Side-chain replacements in a minibinder against a Pseudomonas phage tail assembly chaperone

The binder covered an exposed beta strand of this Pseudomonas phage tail assembly chaperone, together with a hydrophobic loop on one side and a leucine-rich helix on the other.

Target sequence: MKIYYNESTGYVTALTATILANLPSLEIPDLSDYLEQLNTGLVPRVVSGELVWETDRAAAWDMIRARRDELLVCADHALNIVYDEARIAQTDPDQERIRAIAEYRQALRDITLAADPAAVVWPQKPWI

Starting minibinder, 73 residues: SLADQVRLRDRPPSPPMRAEMEKIRDLALAEARKEGREDEGVEVLFRDPLTDGTAYYAVRFLPDGTPEIAPPR

In silico complex, binder last:
């Protein structure tokens, strides 16, 4: 079995037993071991003629976005509680809690601006 | 086979990925024909480095170039 990869980035693009003429390639001696590594979520890359396994940055961003969206839903529920409490008490809504929740939501929307999944800093919830 | 052993992609390939698949299809079928193996087709597992980290397209190219793409699971 051969892996074929992009020469400039090293990322593996194809796996086949077939020889593909004029493409950068590396022979893999143990297909089962290679597939096992793929199924753990690691990404194969060829660096200086050597197969290496890296954390999947795209999957890490997907997980970060999923967590962000979950926290945004929780923030919506926290905001609804602020308005419900004000209605029951027949008072104006607590403007400090509304501002804190709004700032928290903006910080959540901004986490995808980080250059790297490892650089993400999660804002603190203002309602616990 | 390979399709059963990996996580499969659940969306259509991007235009750049499709172009790469077609290039590899032509090279793979030419090699299989040269070796007298074209009747089996050629199985290729593709990874789109731009959009996919952990999922693949499992494709069998039939001798006429028709792609059989394994459905997502």
């Amino acid at each position: 079995m051969k892996i074929y990869y992009n020469e400039s980035t090293g990322y593996v693009t194809a796996l086949t037993a077939t020889i593909l003429a004029n493409l950068p390639s590396l022979e893999i001696p143990d297909l089962s071991d290679y597939l096992e590594q793929l199924n753990t979520g690691l990404v194969p890359r060829v660096v200086s003629g050597e197969l290496v396994w890296e954390t999947d940055r795209a999957a890490a961003w997907d997980m970060i976005r999923a967590r962000r969206d979950e926290l945004l839903v929780c923030a919506d529920h926290a905001l609804n509680i602020v308005y419900d409490e004000a209605r029951i008490a027949q008072t104006d809504p607590d403007q400090e809690r509304i501002r804190a929740i709004a700032e928290y939501r903006q910080a959540l929307r901004d986490i995808t601006l980080a250059a790297d999944p490892a650089a993400v800093v999660w804002p603190q919830k203002p309602w616990i | 086979s390979l399709a059963d052993q990996v996580r499969l992609r659940d969306r259509p390939p991007s235009p750049p990925m499709r172009a790469e698949m077609e290039k590899i299809r032509d090279l793979a079928l030419a090699e299989a024909r040269k070796e007298g193996r074209e009747d089996e087709g050629v199985e290729v597992l593709f990874r789109d480095p731009l959009t996919d980290g952990t999922a693949y397209y499992a494709v069998r190219f039939l001798p006429d170039g028709t792609p059989e793409i394994a459905p997502p699971r």

Every structure and outcome here came from a computed prediction, and nothing was measured in a laboratory.

At the start, the binder's first strand paired with the target strand from Thr13 to Thr16. The binder's helix lay over the target loop carrying Thr18, Ile19, Leu20 and Leu23, and its N-terminal loop reached the target helix around Leu31 and Leu35. Each mutant was made from the best design up to that point, the working design, and compared with it.

The first mutant changed leucine 2 to glutamate, valine 6 to phenylalanine, glutamate 43 to glutamine and valine 44 to alanine, and was predicted to impair binding. Leu2 had rested on target Met1 and Leu31, and Val44 on target Thr16. The mutant could not be placed reliably. A charge on a hydrophobic patch and a shortened strand side chain were both plausible causes.

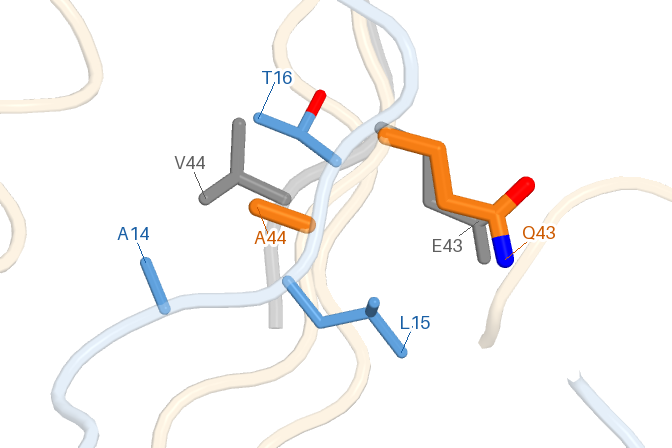
Glutamate 43 to glutamine and valine 44 to alanine, with old side chains gray, new ones orange, and target Ala14, Leu15 and Thr16 blue. Here and below, any dashes link polar atoms that lie close in one sampled model; the text counts only contacts that most of the models share.

Changing isoleucine 24 to lysine, leucine 27 to valine, glutamate 31 to alanine and arginine 37 to histidine was predicted to weaken binding. The first three, all on the binder's helix, had covered target Leu20, Leu23 and the Thr18–Ile19 pair, respectively. No dependable binding arrangement emerged, perhaps because this helix face had lost too much nonpolar surface.

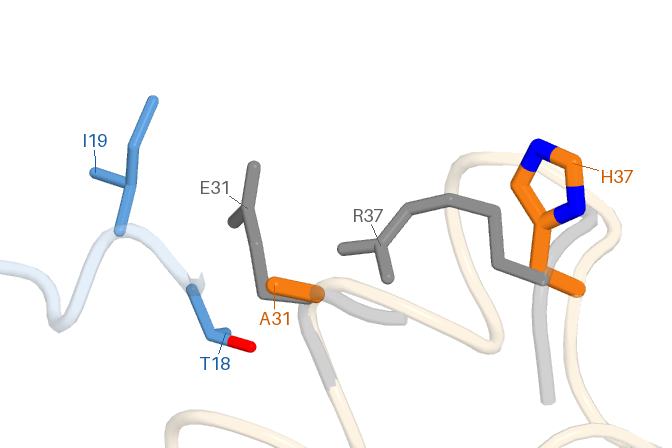
Glutamate 31 to alanine and arginine 37 to histidine, overlaid on the earlier pose beside target Thr18 and Ile19.

A mutant combining leucine 2 to phenylalanine, alanine 28 to glutamate, glutamate 31 to aspartate and tyrosine 56 to arginine was predicted to be damaging. Tyr56, on the binder's second strand, had leaned on target Leu38, while Ala28 had grazed target Thr18 and Leu20. Introducing charges beside these leucines may have been costly, although the mutant's position was too uncertain to tell.

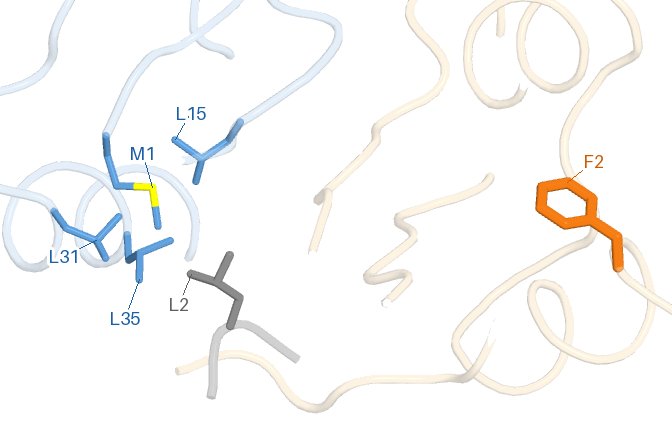
Leucine 2 to phenylalanine, overlaid on the earlier pose among target Met1, Leu15, Leu31 and Leu35.

On its own, phenylalanine 46 to tryptophan was predicted to impair binding. Phe46 sat in the middle of the pairing strand, against target Ala14. With tryptophan the binder had no well-defined placement, suggesting that the larger indole did not fit the space over that alanine.

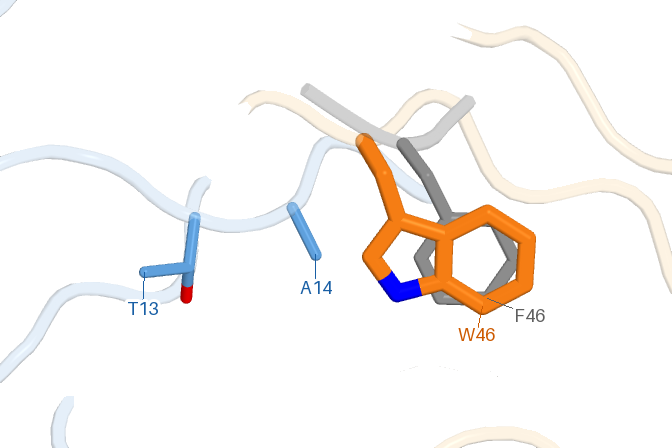
Phenylalanine 46 to tryptophan beside target Thr13 and Ala14.

Isoleucine 24 to arginine, another single replacement, was predicted to weaken binding. The isoleucine had made a hydrophobic contact from the helix to target Leu20, and the mutant no longer docked convincingly. A long, charged side chain was probably a poor partner for that leucine.

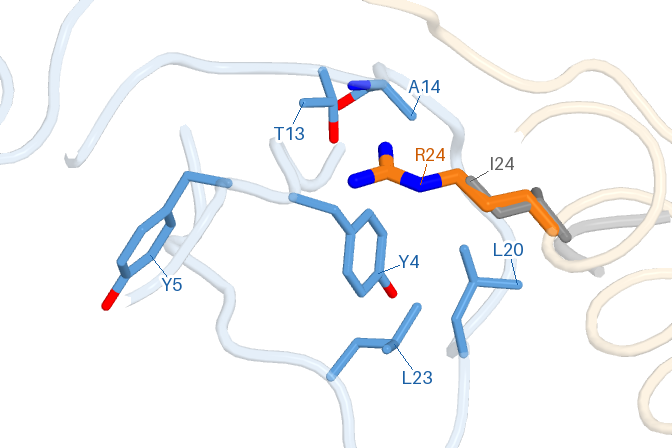
Isoleucine 24 to arginine, overlaid on the earlier pose near target Ala14, Leu20 and Leu23.

Replacing arginine 47 with leucine was predicted to improve binding greatly. This strand position kept its backbone hydrogen bond to target Thr13, and the leucine now also nestled against target Thr13 and Pro44. Elsewhere, binder Leu2 reached target Leu35 and binder Glu20 hydrogen-bonded to target Thr13, while binder Thr54 left target Gly41. A compact hydrophobic side chain apparently filled this spot better than a flexible, charged one. The mutant became the working design.

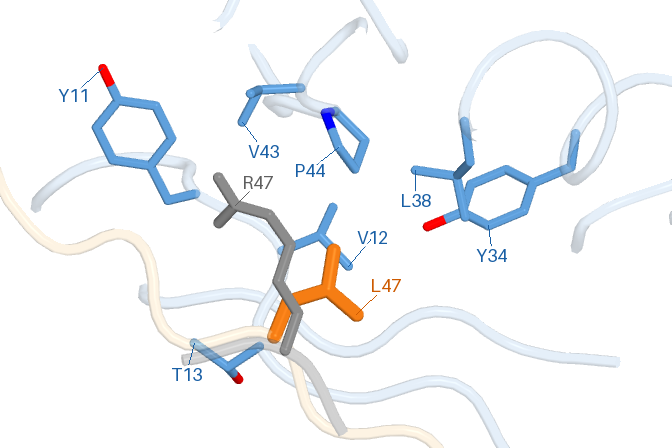
Arginine 47 to leucine among target Thr13, Tyr34, Leu38, Val43 and Pro44.

Together, glutamate 31 to methionine, glutamate 43 to glutamine, phenylalanine 46 to glutamine and aspartate 52 to valine were predicted to be severely damaging. Glu31 had touched target Thr18 and Phe46 had covered target Ala14, but the new contacts could not be read with confidence. Losing the ring was a likely contributor, though the other replacements could have shared the blame.

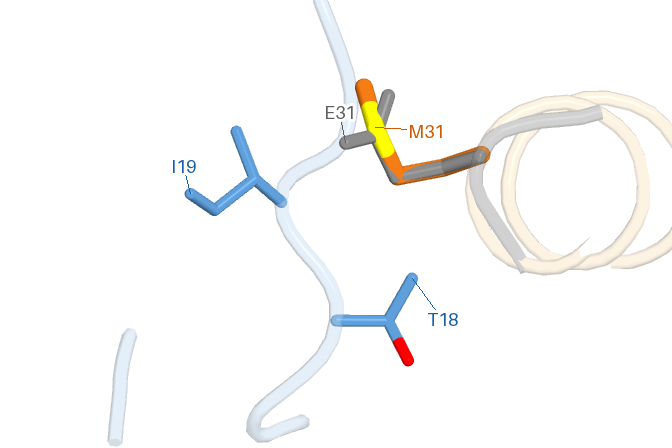
Glutamate 31 to methionine beside target Thr18 and Ile19.

The next mutant carried glutamine 5 to lysine, valine 44 to serine, leucine 45 to isoleucine and proline 49 to glycine, and was predicted to weaken binding sharply. The three strand residues had lain against target Thr16, Leu15 and Tyr11, respectively. No trustworthy complex resulted. Serine and glycine offer less packing surface and may also have loosened the strand.

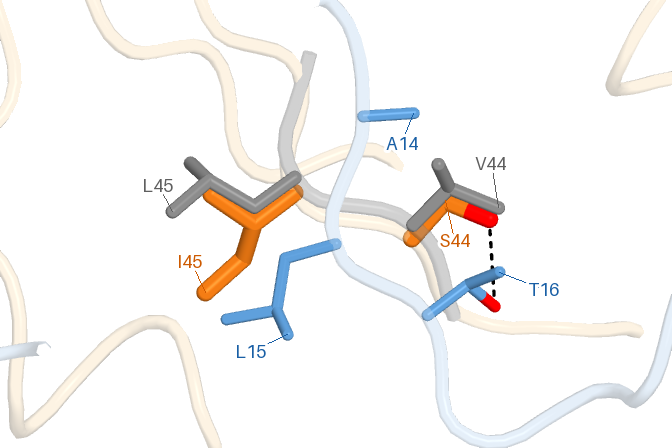
Leucine 45 to isoleucine and valine 44 to serine opposite target Ala14, Leu15 and Thr16.

Glutamine 5 to phenylalanine was predicted to be tolerated, leaving binding about the same. In the working design the glutamine had only brushed target Asn39, whereas the phenylalanine lay on target Leu35 and made a backbone hydrogen bond with Asn39. These added loop contacts brought no evident benefit, and the replacement was not kept.

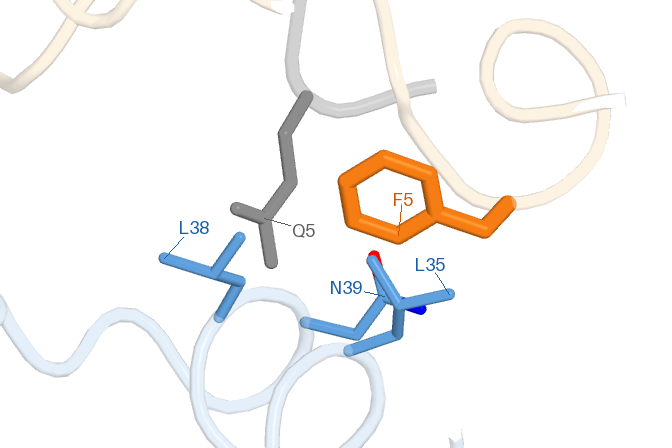
Glutamine 5 to phenylalanine near target Leu35, Leu38 and Asn39, with the old binder overlaid on the new pose.

Changing phenylalanine 46 to tyrosine was predicted to impair binding. The ring still met target Ala14, while binder Leu2 shifted from target Leu35 to Leu15 and binder Val6 picked up Leu35. The contacts did not clearly explain the loss. Taken with the tryptophan result, it suggested a site with little tolerance for extra bulk or polarity.

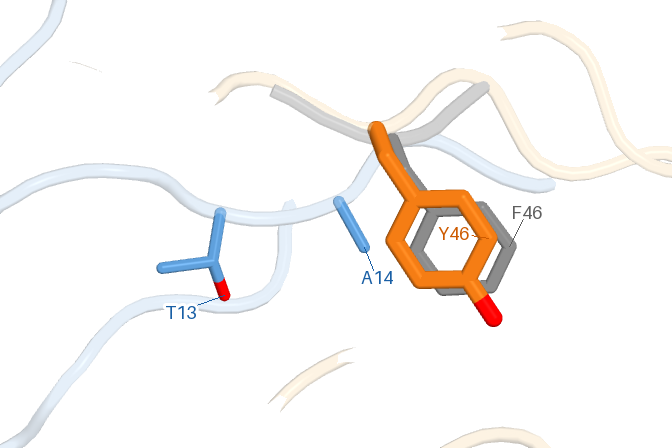
Phenylalanine 46 to tyrosine beside target Thr13 and Ala14.

Pairing glutamate 22 to alanine with proline 49 to phenylalanine was predicted to be advantageous. At the end of the strand, Phe49 kept the proline's contact with target Tyr11 and extended to target Val43, and binder Glu20 settled against target Thr13. Helix position 22 made no lasting target contact in either form. The broader ring offered the more visible explanation, but neither replacement was tested alone. Both entered the working design.

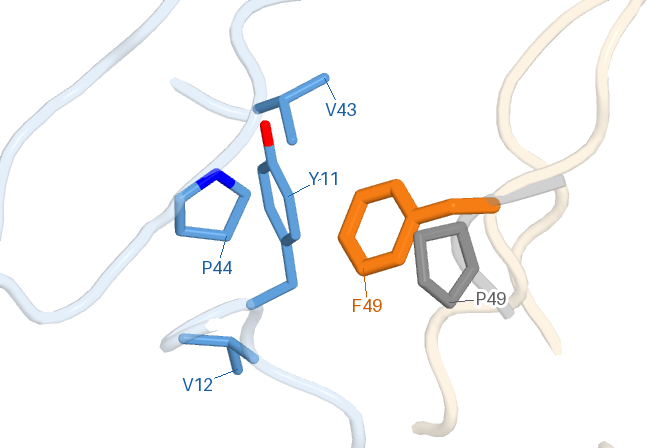
Proline 49 to phenylalanine among target Tyr11, Val12, Val43 and Pro44.

A mutant with valine 44 to threonine, aspartate 48 to glutamate, phenylalanine 49 to proline and threonine 54 to valine was predicted to impair binding severely. Pro49 kept target Tyr11 but lost Val43, and position 54 exchanged a hydrogen bond with target Asp56 for contact with that same valine. Thr44 still met target Thr16, and position 48 stayed clear of the interface. The drop was larger than the preceding gain, so restoring proline was probably only part of the cause.

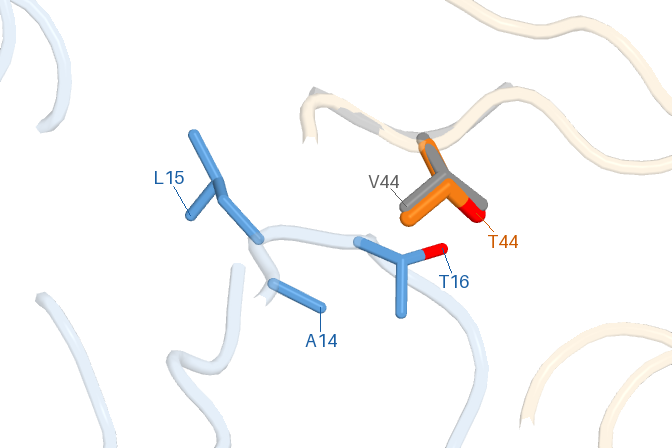
Valine 44 to threonine opposite target Ala14, Leu15 and Thr16.

Tried alone, leucine 2 to phenylalanine was predicted to leave binding essentially unchanged. The ring retained target Met1, Leu15 and Leu31 and gave up Leu35, which binder Val6 covered instead. The patch seemed to accept either hydrophobic side chain, and the working design stayed as it was.

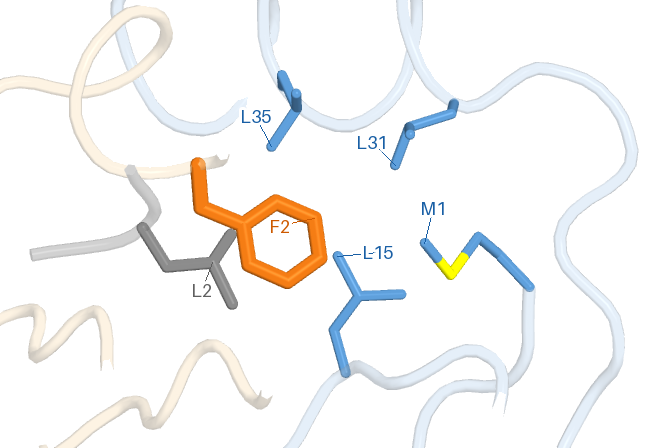
Leucine 2 to phenylalanine among target Met1, Leu15, Leu31 and Leu35.

The combination of valine 6 to tyrosine, leucine 27 to valine, phenylalanine 46 to arginine and aspartate 52 to phenylalanine was predicted to be highly damaging. Val6 and Asp52 had been peripheral, whereas Leu27 had covered target Leu23 and Phe46 target Ala14. The mutant's placement was unresolved. A charge at the sensitive position 46 was the leading suspect, and shortening Leu27 may have added to the cost.

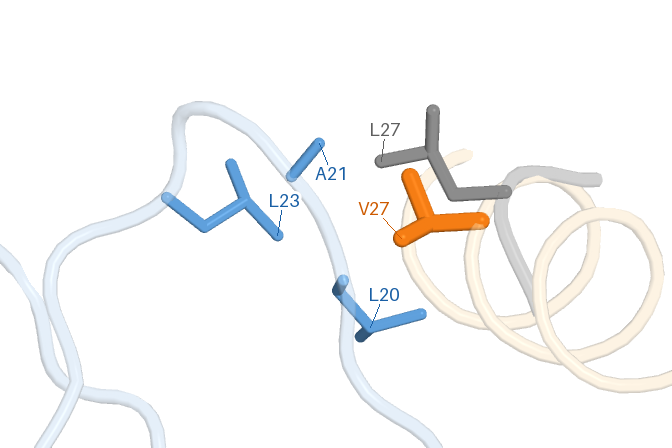
Leucine 27 to valine, overlaid on the earlier pose near target Leu20, Ala21 and Leu23.

Leucine 45 to glutamine was predicted to weaken binding. Both residues made the same main-chain hydrogen bond with target Leu15 and both lay against it, so no lost contact accounted for the result. More likely, a polar amide was unwelcome in the hydrophobic surroundings of that leucine.

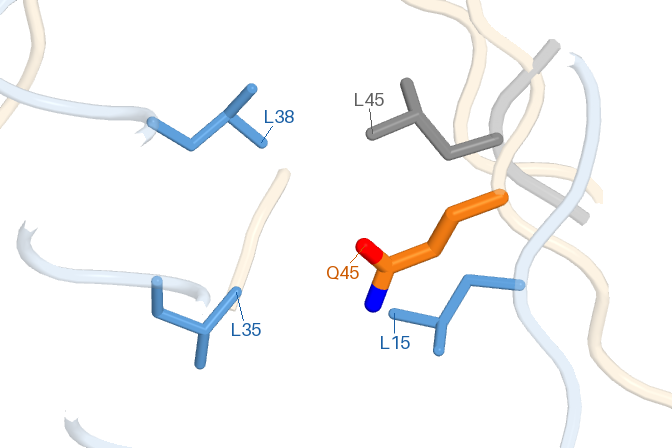
Leucine 45 to glutamine among target Leu15, Leu35 and Leu38.

Another mutant changed leucine 2 to phenylalanine, glutamine 5 to arginine, phenylalanine 49 to arginine and alanine 55 to histidine, and was predicted to strengthen binding. Phe2 again let go of target Leu35, while Arg5 preserved the glutamine's contacts with target Leu35 and Asn39. Arg49 held target Tyr11 but not Val43, His55 made no persistent contact, and binder Asp52 came against target Asp62. Arginine can lie along an aromatic ring, which may have suited Tyr11, but these contacts did not account for the gain. All four replacements were carried forward.

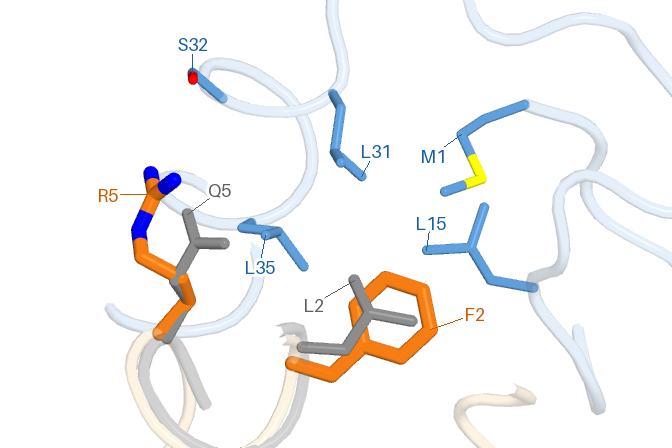
Leucine 2 to phenylalanine and glutamine 5 to arginine near target Met1, Leu15, Leu31, Ser32 and Leu35.

Glutamate 31 to glycine with threonine 54 to leucine was predicted to be tolerated, with no net change. Gly31 largely withdrew from target Thr18, and Leu54 traded hydrogen bonds with target Asp56 for contact with target Val43. Binder Arg9 formed a salt bridge with target Asp62, and binder Leu27 and Val42 reached target Leu20 and Thr18, respectively. Meanwhile, binder Glu20 lost its hydrogen bond to target Thr13 and binder Asp52 left Asp62. Gains and losses may have cancelled, and the mutant was not kept.

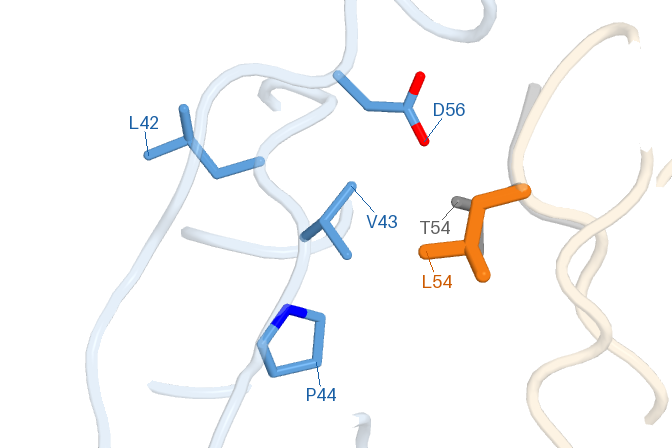
Threonine 54 to leucine near target Leu42, Val43, Pro44 and Asp56.

Combining glutamate 31 to glycine, glutamate 38 to proline, threonine 51 to aspartate and proline 71 to lysine was predicted to improve binding. Gly31 again only skimmed the target loop and binder Leu27 reached target Leu20, but now binder Glu35 lay on target Thr18 and hydrogen-bonded to the backbone of target Ile19. The binder's Glu20 hydrogen bond and Asp52 contact were lost as before. In the binder's loops, positions 38 and 71 stayed off the target and Asp51 grazed target Ala58. The helix may have seated better, though no single replacement could be credited. This mutant became the working design.

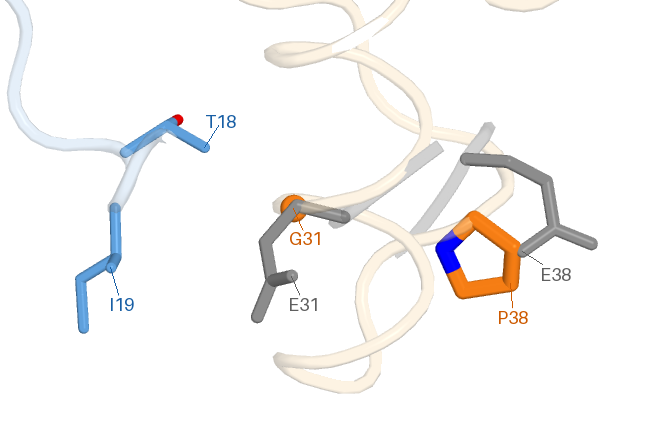
Glutamate 31 to glycine and glutamate 38 to proline, with target Thr18 and Ile19.

That design was the best of the run and was predicted to bind far better than the starting one. It had acquired Phe2, Arg5, Ala22, Gly31, Pro38, Leu47, Arg49, Asp51, His55 and Lys71.

Final sequence: SFADRVRLRDRPPSPPMRAEMAKIRDLALAGARKEGRPDEGVEVLFLDRLDDGTHYYAVRFLPDGTPEIAKPR

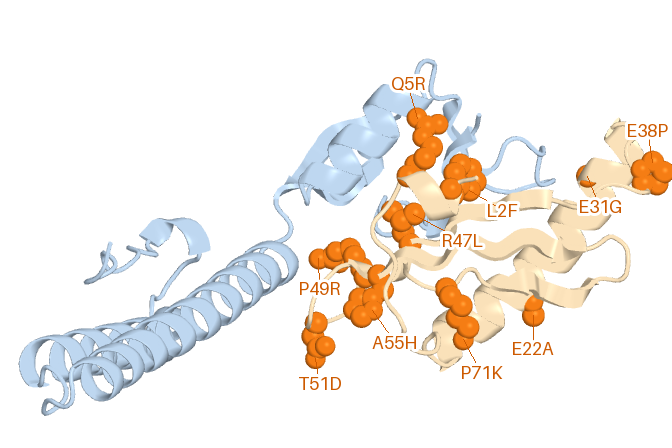
The whole final complex, with the target pale blue, the binder pale orange and the side chains that differ from the start as orange spheres.

For this target, the predictions favored a binder strand paired with target Thr13 to Thr16 and lined with well-fitting hydrophobic side chains: valine at 44, leucine at 45, phenylalanine at 46 and leucine at 47. Leu47, against target Thr13 and Pro44, gave the only gain traced to a single replacement. At 49, both phenylalanine and arginine lay on target Tyr11 in improved designs.

On one flank, the favored designs covered target Leu20 and Leu23 with aliphatic Ile24 and Leu27, and the best added a hydrogen bond from Glu35 to the target loop's backbone. On the other, they put leucine or phenylalanine at 2 against target Met1, Leu15 and Leu31, and Tyr56 against target Leu38, while position 5 accepted varied side chains. Thr54 supplied hydrogen bonds to target Asp56, although their value was never isolated.

The predictions argued most directly against arginine at 24 or 47, glutamine at 45, and tryptophan or tyrosine at 46, where every mutant that gave up phenylalanine fared worse. They favored keeping charge, polarity and excess bulk out of these hydrophobic contacts.